# Reshaping an antibody against a cupin domain

The antibody covers a patch of strands and loops on a cupin type-2 domain-containing protein from Pseudomonadota. The strands offer hydrophobic side chains and exposed backbone, with acidic and basic residues close by.

Target sequence: MALPHAQSGEVASVRPLGAQLAGATTSAILKAGQLEVMRVVLPAGKAMREHQTQGEATVQCLEGAVEFHAGESVQLMQPGDFVHLAPRSPHALKAVKDSSVLLTICLVPG

Starting antibody Fv: VH: QVQLVQSGAEVKKPGASVKVSCKAFGYTFTDYYIHWVRQAPGQGLEWVGWINPKKGETNYAQKFQGRVTMTRDTSISTAYMELSRLRSDDTAVYYCARERKYPLALDIWGQGTMVTVSS VL: DIQMTQSPSSVSASVGDRVTIACRASESIHNGLNWYQQRPGKAPQLLIYAADRLQSGVPSRFSGSGSGTDFTLTINSLQPEDFATYYCQQVFYDPSTFGGGTKLEIK

Backbone model:
Amino acid sequence: MALPHAQSGEVASVRPLGAQLAGATTSAILKAGQLEVMRVVLPAGKAMREHQTQGEATVQCLEGAVEFHAGESVQLMQPGDFVHLAPRSPHALKAVKDSSVLLTICLVPG
Amino acid sequence: QVQLVQSGAEVKKPGASVKVSCKAFGYTFTDYYIHWVRQAPGQGLEWVGWINPKKGETNYAQKFQGRVTMTRDTSISTAYMELSRLRSDDTAVYYCARERKYPLALDIWGQGTMVTVSS
Amino acid sequence: DIQMTQSPSSVSASVGDRVTIACRASESIHNGLNWYQQRPGKAPQLLIYAADRLQSGVPSRFSGSGSGTDFTLTINSLQPEDFATYYCQQVFYDPSTFGGGTKLEIK
Repeated sequence: MALPHAQSGEVASVRPLGAQLAGATTSAILKAGQLEVMRVVLPAGKAMREHQTQGEATVQCLEGAVEFHAGESVQLMQPGDFVHLAPRSPHALKAVKDSSVLLTICLVPG
Repeated sequence: QVQLVQSGAEVKKPGASVKVSCKAFGYTFTDYYIHWVRQAPGQGLEWVGWINPKKGETNYAQKFQGRVTMTRDTSISTAYMELSRLRSDDTAVYYCARERKYPLALDIWGQGTMVTVSS
Repeated sequence: DIQMTQSPSSVSASVGDRVTIACRASESIHNGLNWYQQRPGKAPQLLIYAADRLQSGVPSRFSGSGSGTDFTLTINSLQPEDFATYYCQQVFYDPSTFGGGTKLEIK
């Protein structure tokens, strides 16, 4: 079941899901003209495969712990950690434990 | 020309093992992951796993964990998939496929290797 | 693992028709969705990657659309050689998963 996207000016929560994380799935919070925001849910050991976006993006660890992979670099992200990605920067995520992250993507023409 | 060429058809008895080869031509073998995908007669595509030829790292679908081993020989640009303790429901065509990055896609496929498991 | 649901499981259509095939993911996969064509007795071939990008050498009558959970492959002006089975594949998560396939019969 997809949740309704947040409208302009509408408050949406990105707080940790806590106990509800185990049953959660990845969903979009909003997709607007210039931004897309997703909560990506990764159970322990699950990975988001390496990809890139045309525009800038950010990743924020909301709960759990994830490895952030960029090229040969691997950095651990804990709750509250945040990373910015320049346009067309390849990256991947791998969860060390049950996690959710906030992914914000700048939508630019191709 | 870029292509993947697989070894020929195999007929095996239950309990045996099979090893299928996949030789790469026309590109730098170690720059691309190789996936193995199988297809039972009349059925859809089923992912078996991938290998990173540069590092030898693998990832297998859970149902094959413990029965499949994927290897490669970079000196002859060849990937291998070995499946052990065969049973009749392993009868399928086994494909290797090259995975392109950015964006990810299986852009080159081998011709397939029929493996038949019968008593 | 991500469930990929294709519909319909089979379709019959005439040469010249417009055909639409759907693929739905059990959770958002952004644009990490590929389409493959498999003609009888042949290996699959890549048609569409990143949901809507046409692979080199694929006729322009093929197009892809969608993002998130709902994706569509469209074939305009169906040709006899388009008789095949079509598979979607998600590549957002590891392990990757395929849809169950849609068999397209001409006539």

All structures and binding effects here are computed predictions rather than laboratory measurements. Antibody residues carry HC (heavy chain) or LC (light chain), and unprefixed residues belong to the target. Numbering runs sequentially along each chain.

Initially, the light chain lies across T26, M38, L42 and M48, while HC CDR3 meets R49, E50 and Q52. Each step modifies the incumbent, the best design so far.

## Step 1

How does LC E27Q + LC S28R alter recognition of the target? Predicted recognition worsens.

In CDR1, LC E27 forms a salt bridge with K46 and hydrogen bonds to T26. Neutral glutamine loses the bridge and the bond to the T26 side chain. LC R28 reaches E36 but gives up a backbone bond to T26, and its new salt bridge apparently cannot repay these losses.

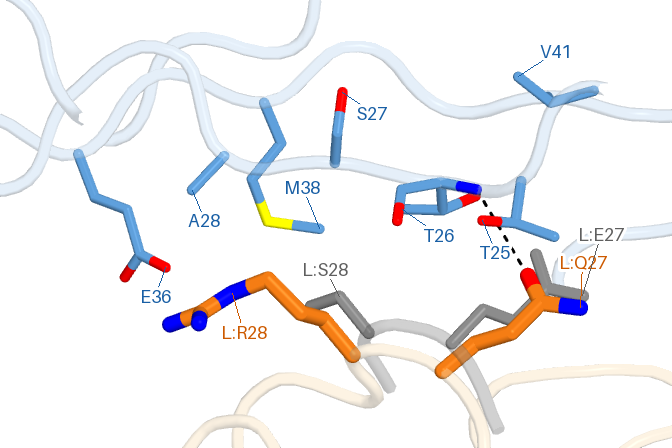
LC S28R + LC E27Q near T25, T26, S27 and E36, with old side chains gray, new ones orange and target residues blue. Dashes in these pictures mark polar contacts in a single prediction; some don't hold up in repeat predictions, and the text doesn't count them.

## Step 2

If LC F92W + LC Y93N were the only difference from the incumbent, would binding remain the same? No, it is predicted to decrease.

In CDR3, the larger LC W92 keeps the backbone bond to R49 and reaches M38, H51 and L103, but leaves V40. LC N93 loses tyrosine's bond to T26 and its packing against L42 and K46. Losing that ring may outweigh tryptophan's gains, though neither substitution is isolated.

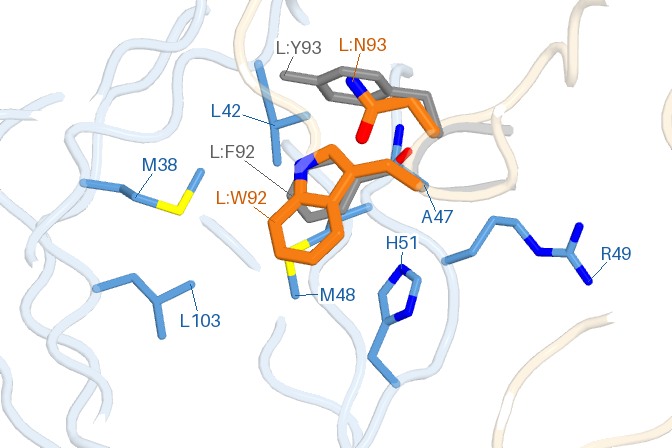
LC F92W + LC Y93N near M38, L42, M48 and H51.

## Step 3

Is the HC Y33E + HC H35Y + HC Y102R + LC H30Y version a better binder than the incumbent? No, they are predicted to be on par.

HC E33 gains a salt bridge to R49, and HC Y35 a hydrogen bond. HC R102 pairs with E50, but the HC K101–E50 and HC K55–E72 bridges disappear. LC Y30 exchanges a bond to E36 for broader packing. Gains and losses seem to cancel.

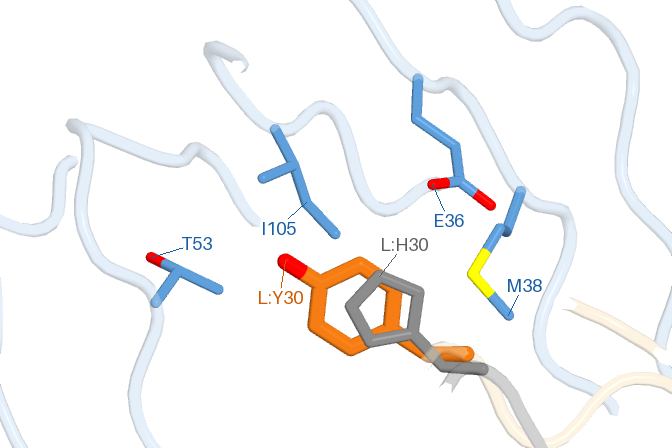
LC H30Y near E36, M38, T53 and I105.

## Step 4

Does LC N31D + LC R53T sacrifice binding strength? No, predicted strength is preserved.

LC position 31 has no lasting target contact with either residue, and LC R53, in CDR2, only grazes Q54 before threonine removes that touch. Both positions appear peripheral, and the incumbent stays.

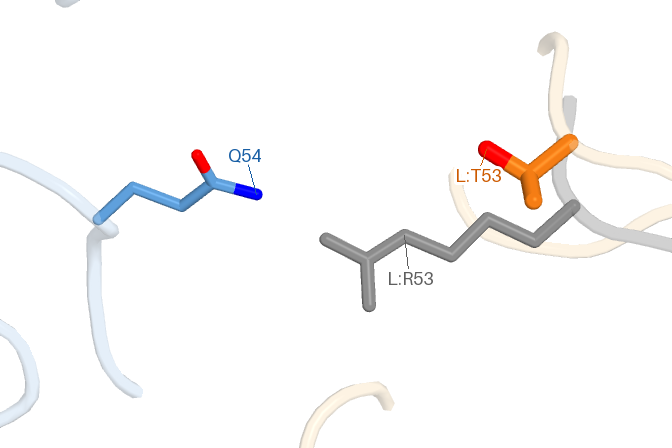
LC R53T near Q54.

## Step 5

Would HC Y102H + LC S28V + LC V91S + LC F92H outcompete the incumbent for the target? No, it is predicted to lose.

HC H102 retains most of tyrosine's contacts, and LC position 91 still only brushes R49. However, LC V28 loses the backbone bond to T26, and the smaller, more polar LC H92 no longer reaches V40. Either loss could explain the decline.

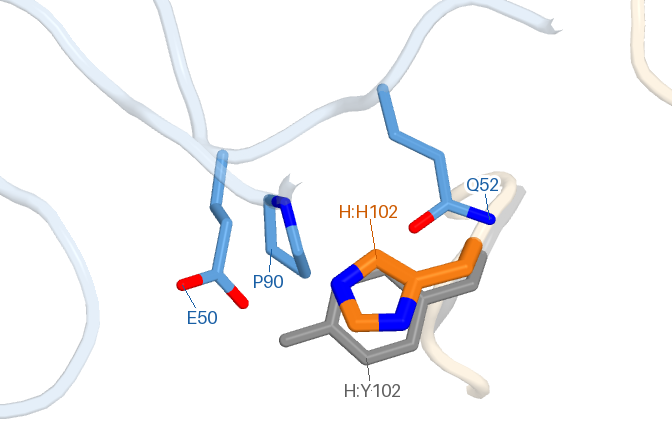
HC Y102H near E50, Q52 and P90.

## Step 6

Does HC E99D + HC L104P + LC R53T + LC Y93F confer improved recognition? Yes, predicted recognition improves, and all four substitutions enter the incumbent.

The shorter HC D99 keeps the R49 salt bridge, while HC P104 eases away from R49 and LC T53 leaves Q54. LC F93 rests against T26 instead of hydrogen bonding to it, and still covers L42 and K46. Nearby, LC V91 gains packing with R49 and LC F92 with M38, although HC K101 loses E50. A closer hydrophobic fit may help, but no single substitution can take the credit.

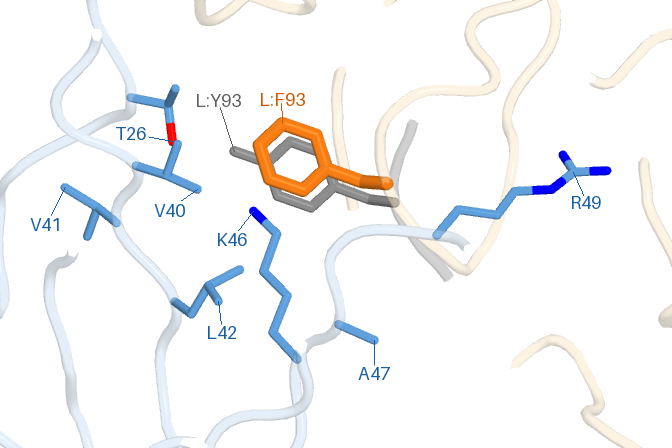
LC Y93F near T26, L42 and K46.

## Step 7

How does HC P53L + LC H30S alter recognition? It improves in the prediction, and both substitutions are carried forward.

HC position 53, in CDR2, has no stable target contact before or after. LC S30 preserves histidine's bond to E36 and its contact with M38, with less bulk. Elsewhere, HC Y33 gains a bond to E50 and HC Y102 meets H51, so the benefit may come from a subtle resettling of the loops.

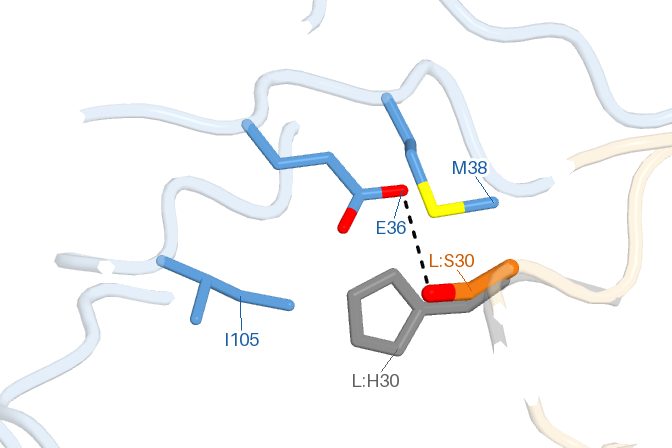
LC H30S near E36, M38 and I105.

## Step 8

With HC D99E + HC Y102V + LC G32E + LC F93Y, would binding remain the same? No, it is predicted to fall sharply.

The two reversions keep the R49 bridge and restore a bond to T26. HC V102, however, touches only Q52, where tyrosine also covers E50, H51 and P90. LC E32 places a charged side chain against H51, where glycine has none. The lost ring and the added glutamate are both plausible causes.

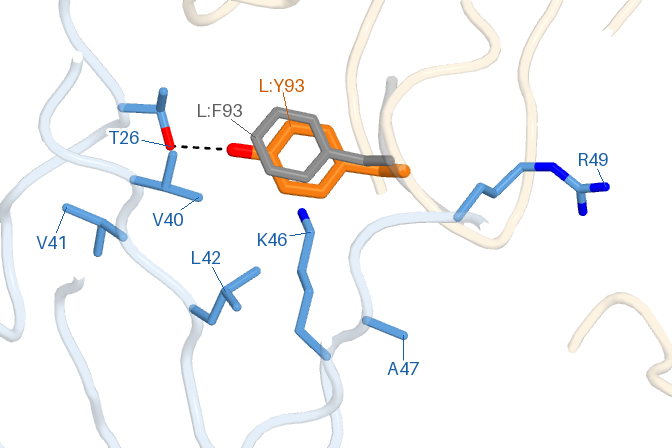
LC F93Y near T26, L42 and K46.

## Step 9

Is the LC G32A + LC P95T version a better binder than the incumbent? Yes, it is predicted to be better, and it becomes the incumbent.

Neither position holds a target contact before or after. LC D94 shifts its packing from R49 to A47, while HC H35 loses a bond to R49 and LC F93 leaves T26. These contacts do not explain the gain, though altered loop shape might.

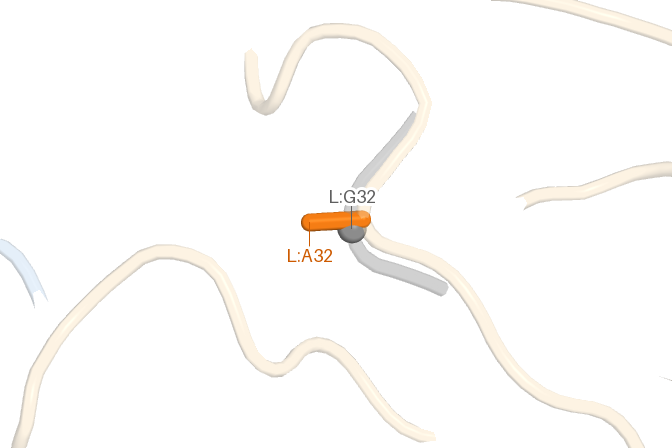
LC G32A, with no target residue close enough to draw.

## Step 10

Does HC Y102E + LC E27R sacrifice binding strength? Yes, a great deal of predicted strength is lost.

HC E102 replaces a broadly packed ring with a negative charge beside the negative E50. LC R27 loses the K46 bridge and the bonds to T26. The antibody shifts on the target, and LC S28 and LC S30 lose hydrogen bonds too. Mismatched charge at both sites is the likely cause.

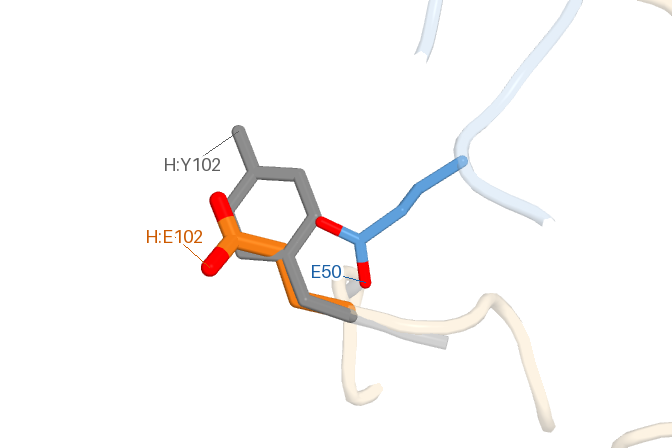
HC Y102E near E50, with the old binder laid onto the new pose.

## Step 11

Would LC S28P + LC D94G outcompete the incumbent? No, it is expected to lose.

Both original residues bond backbone to backbone with the target, LC S28 with T26 and LC D94 with A47, and both bonds vanish. Proline lacks an amide hydrogen and restricts the backbone, whereas glycine loosens it, so each may disrupt pairing in its own way.

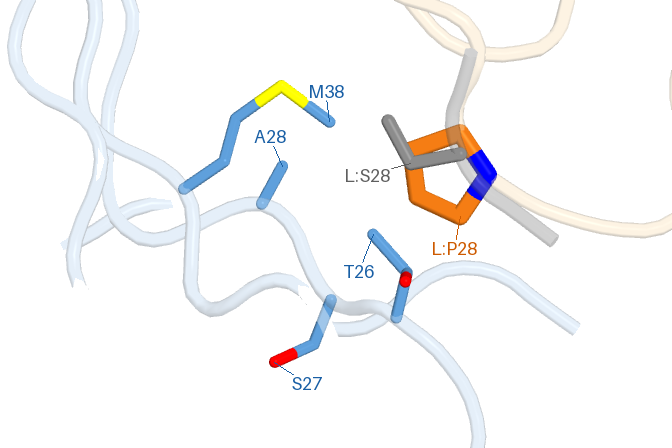
LC S28P near T26, S27, A28 and M38.

## Step 12

Does HC Y33D + LC S28R + LC F93M + LC D94A improve recognition? No, predicted recognition is far worse.

HC D33 gains a bridge to R49, and LC A94 keeps the backbone bond to A47. But LC R28 again loses its T26 bond, and LC M93 trades K46 for A47. LC E27 also loses its K46 bridge and a T26 bond, and LC S30 its E36 bond. Disruption across LC CDR1 probably outweighs the new bridge.

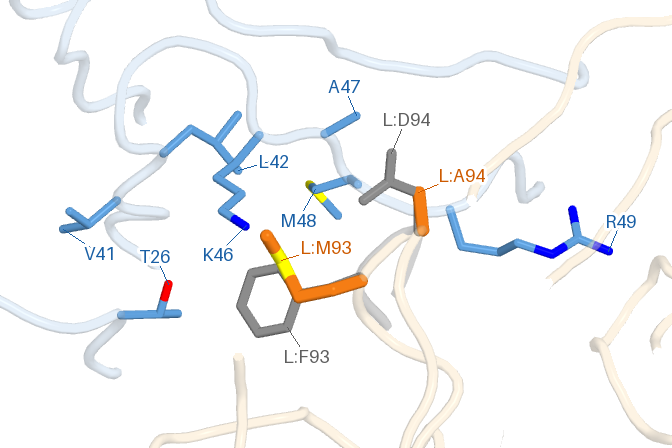
LC F93M + LC D94A near L42, K46 and A47.

## Step 13

How does HC K55Q + LC F93Y alter recognition? Predicted recognition is essentially unchanged, so the incumbent stays.

HC K55 only skims G71 in this design, leaving little for glutamine to lose. LC Y93 adds a bond to T26 and keeps the packing with L42 and K46. The ring seems to matter more than its hydroxyl, making this reversion an unlikely main cause of the drop in step 8.

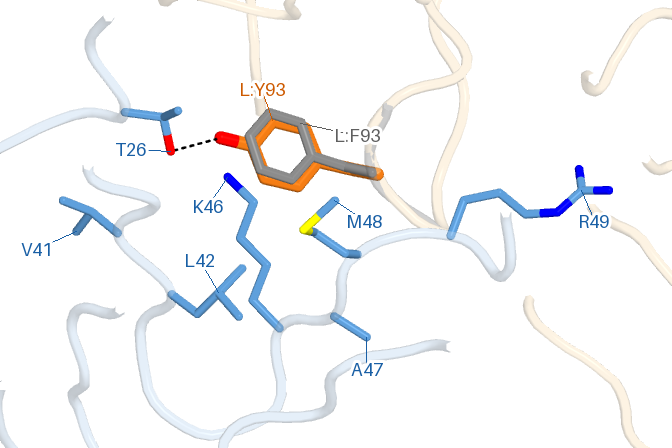
LC F93Y near T26, L42 and K46.

## Step 14

If HC Y33I + HC E57L were the only difference, would binding remain the same? Yes, it is predicted to stay about level, and neither substitution is kept.

HC position 33, in CDR1, swaps a faint touch on E50 for one on R49. HC L57, in CDR2, loses a salt bridge to K94. That bridge appears dispensable, perhaps because water competes well for its charges.

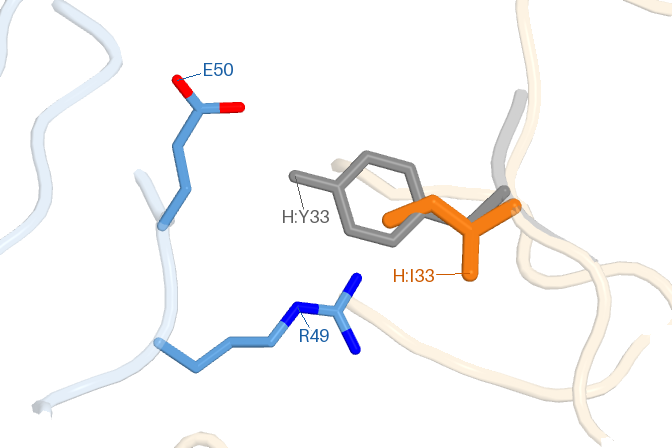
HC Y33I near R49 and E50.

## Step 15

Is the LC E27D + LC F93D version a better binder? No, it is predicted to be far poorer.

LC D27 keeps its charge but loses the K46 bridge and T26 bonds, suggesting that aspartate is too short. LC D93 cannot replace the ring's packing against L42 and K46, and neighbouring LC F92 loses its backbone bond to R49.

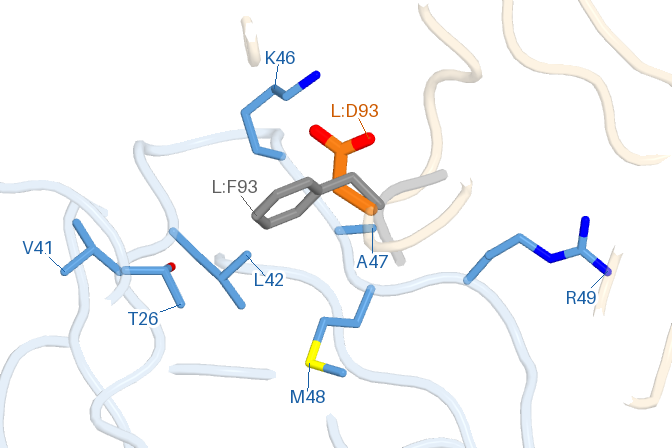
LC F93D near L42, K46, A47 and R49.

## Step 16

Does HC D99G + LC F92I sacrifice binding strength? Yes, predicted strength drops steeply.

Glycine removes the HC CDR3 salt bridge to R49. Branched LC I92 scarcely reaches the M38, V40 and M48 patch that phenylalanine covers, and its backbone bond to R49 is gone. Loosening both chains' hold on R49 and uncovering the patch probably both contribute.

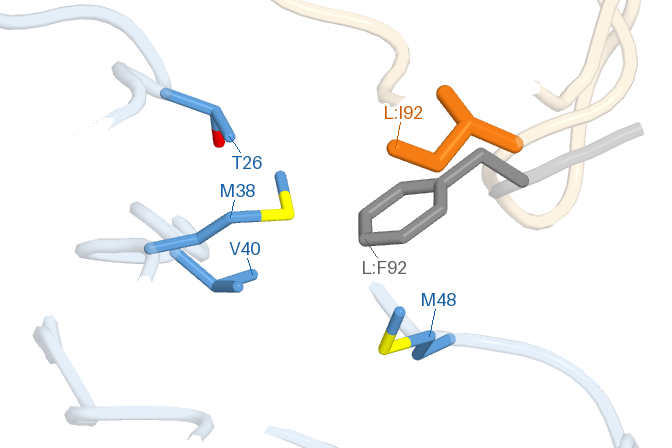
LC F92I near T26, M38, V40 and M48.

## Step 17

Would HC Y102H + LC S30R outcompete the incumbent? Plausibly not; they look evenly matched in the prediction, so the incumbent stays.

HC H102 keeps Q52 and P90 but loses E50 and H51. LC R30 replaces the hydrogen bond to E36 with a salt bridge and extends to I105. One site may compensate for the other, or both may simply tolerate the change.

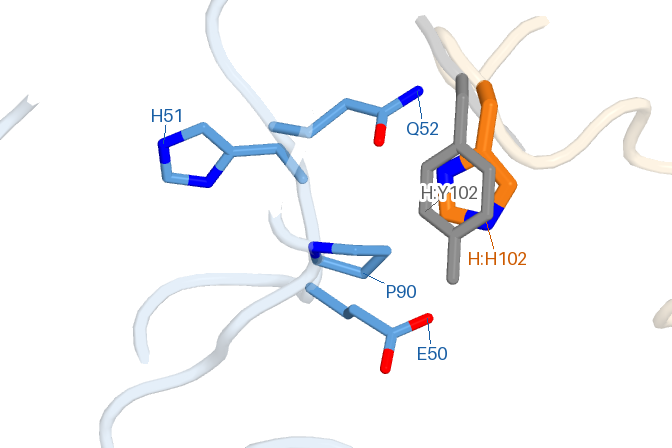
HC Y102H near E50, H51, Q52 and P90.

## Step 18

Does LC E27R + LC V91Y confer improved recognition? No, predicted recognition worsens greatly.

Arginine again forfeits the K46 bridge and T26 bonds, and LC S28 loses its backbone pairing. LC Y91 finds no lasting contact, where valine lightly touches R49. The echo of step 10 points to the charge reversal, although tyrosine's bulk may contribute.

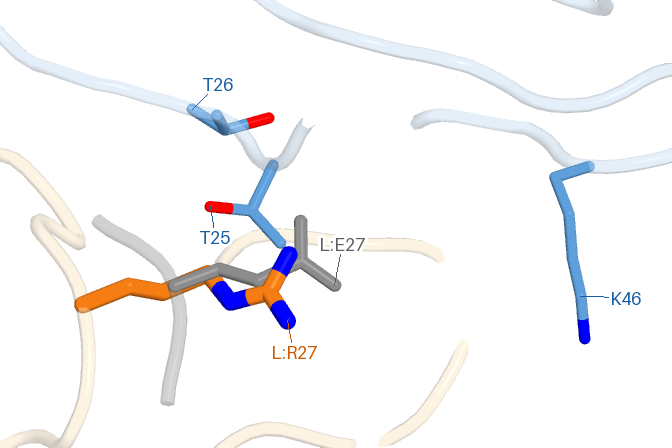
LC E27R near T25, T26 and K46.

## What this target wants

The best design comes from step 9. It carries HC P53L + HC E99D + HC L104P + LC H30S + LC G32A + LC R53T + LC Y93F + LC P95T and is predicted to bind far better than the start, with a confidently modelled interface.

Final sequence: VH: QVQLVQSGAEVKKPGASVKVSCKAFGYTFTDYYIHWVRQAPGQGLEWVGWINLKKGETNYAQKFQGRVTMTRDTSISTAYMELSRLRSDDTAVYYCARDRKYPPALDIWGQGTMVTVSS VL: DIQMTQSPSSVSASVGDRVTIACRASESISNALNWYQQRPGKAPQLLIYAADTLQSGVPSRFSGSGSGTDFTLTINSLQPEDFATYYCQQVFFDTSTFGGGTKLEIK

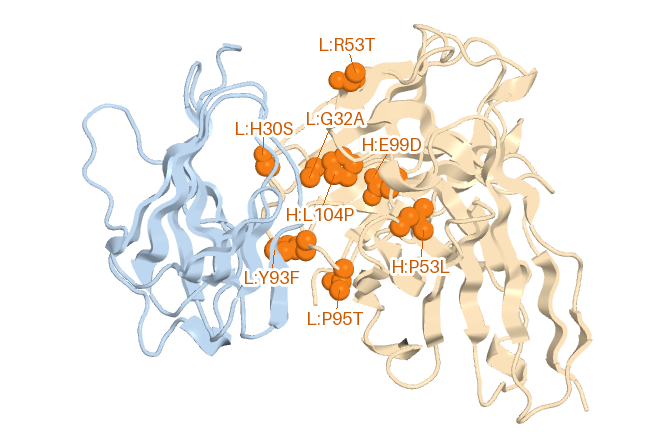
The final complex, with the target pale blue, the binder pale orange and side chains that differ from the start as orange spheres.

The predictions favor glutamate at LC 27, with the charge and reach to engage K46 and T26. They also favor intact backbone pairing from LC S28 to T26, LC F92 to R49 and LC D94 to A47. LC 30 suits a partner for E36, such as serine or arginine, and HC 99 suits an acid facing R49.

Aromatic rings supply the favored packing: phenylalanine at LC 92 over M38, V40 and M48, phenylalanine or tyrosine at LC 93 against L42 and K46, and tyrosine at HC 102 across E50, H51, Q52 and P90. Histidine or arginine at HC 102 can hold level in some combinations.

Designs fare worse in the predictions when they replace LC E27 or LC S28, put glycine at LC 94 or HC 99, remove the rings at LC 92 or LC 93, or place valine or glutamate at HC 102. Because the substitutions come in groups, these preferences remain inferences. Extra salt bridges do not reliably help, and the predicted gains come from keeping the central contacts while adjusting the residues around them.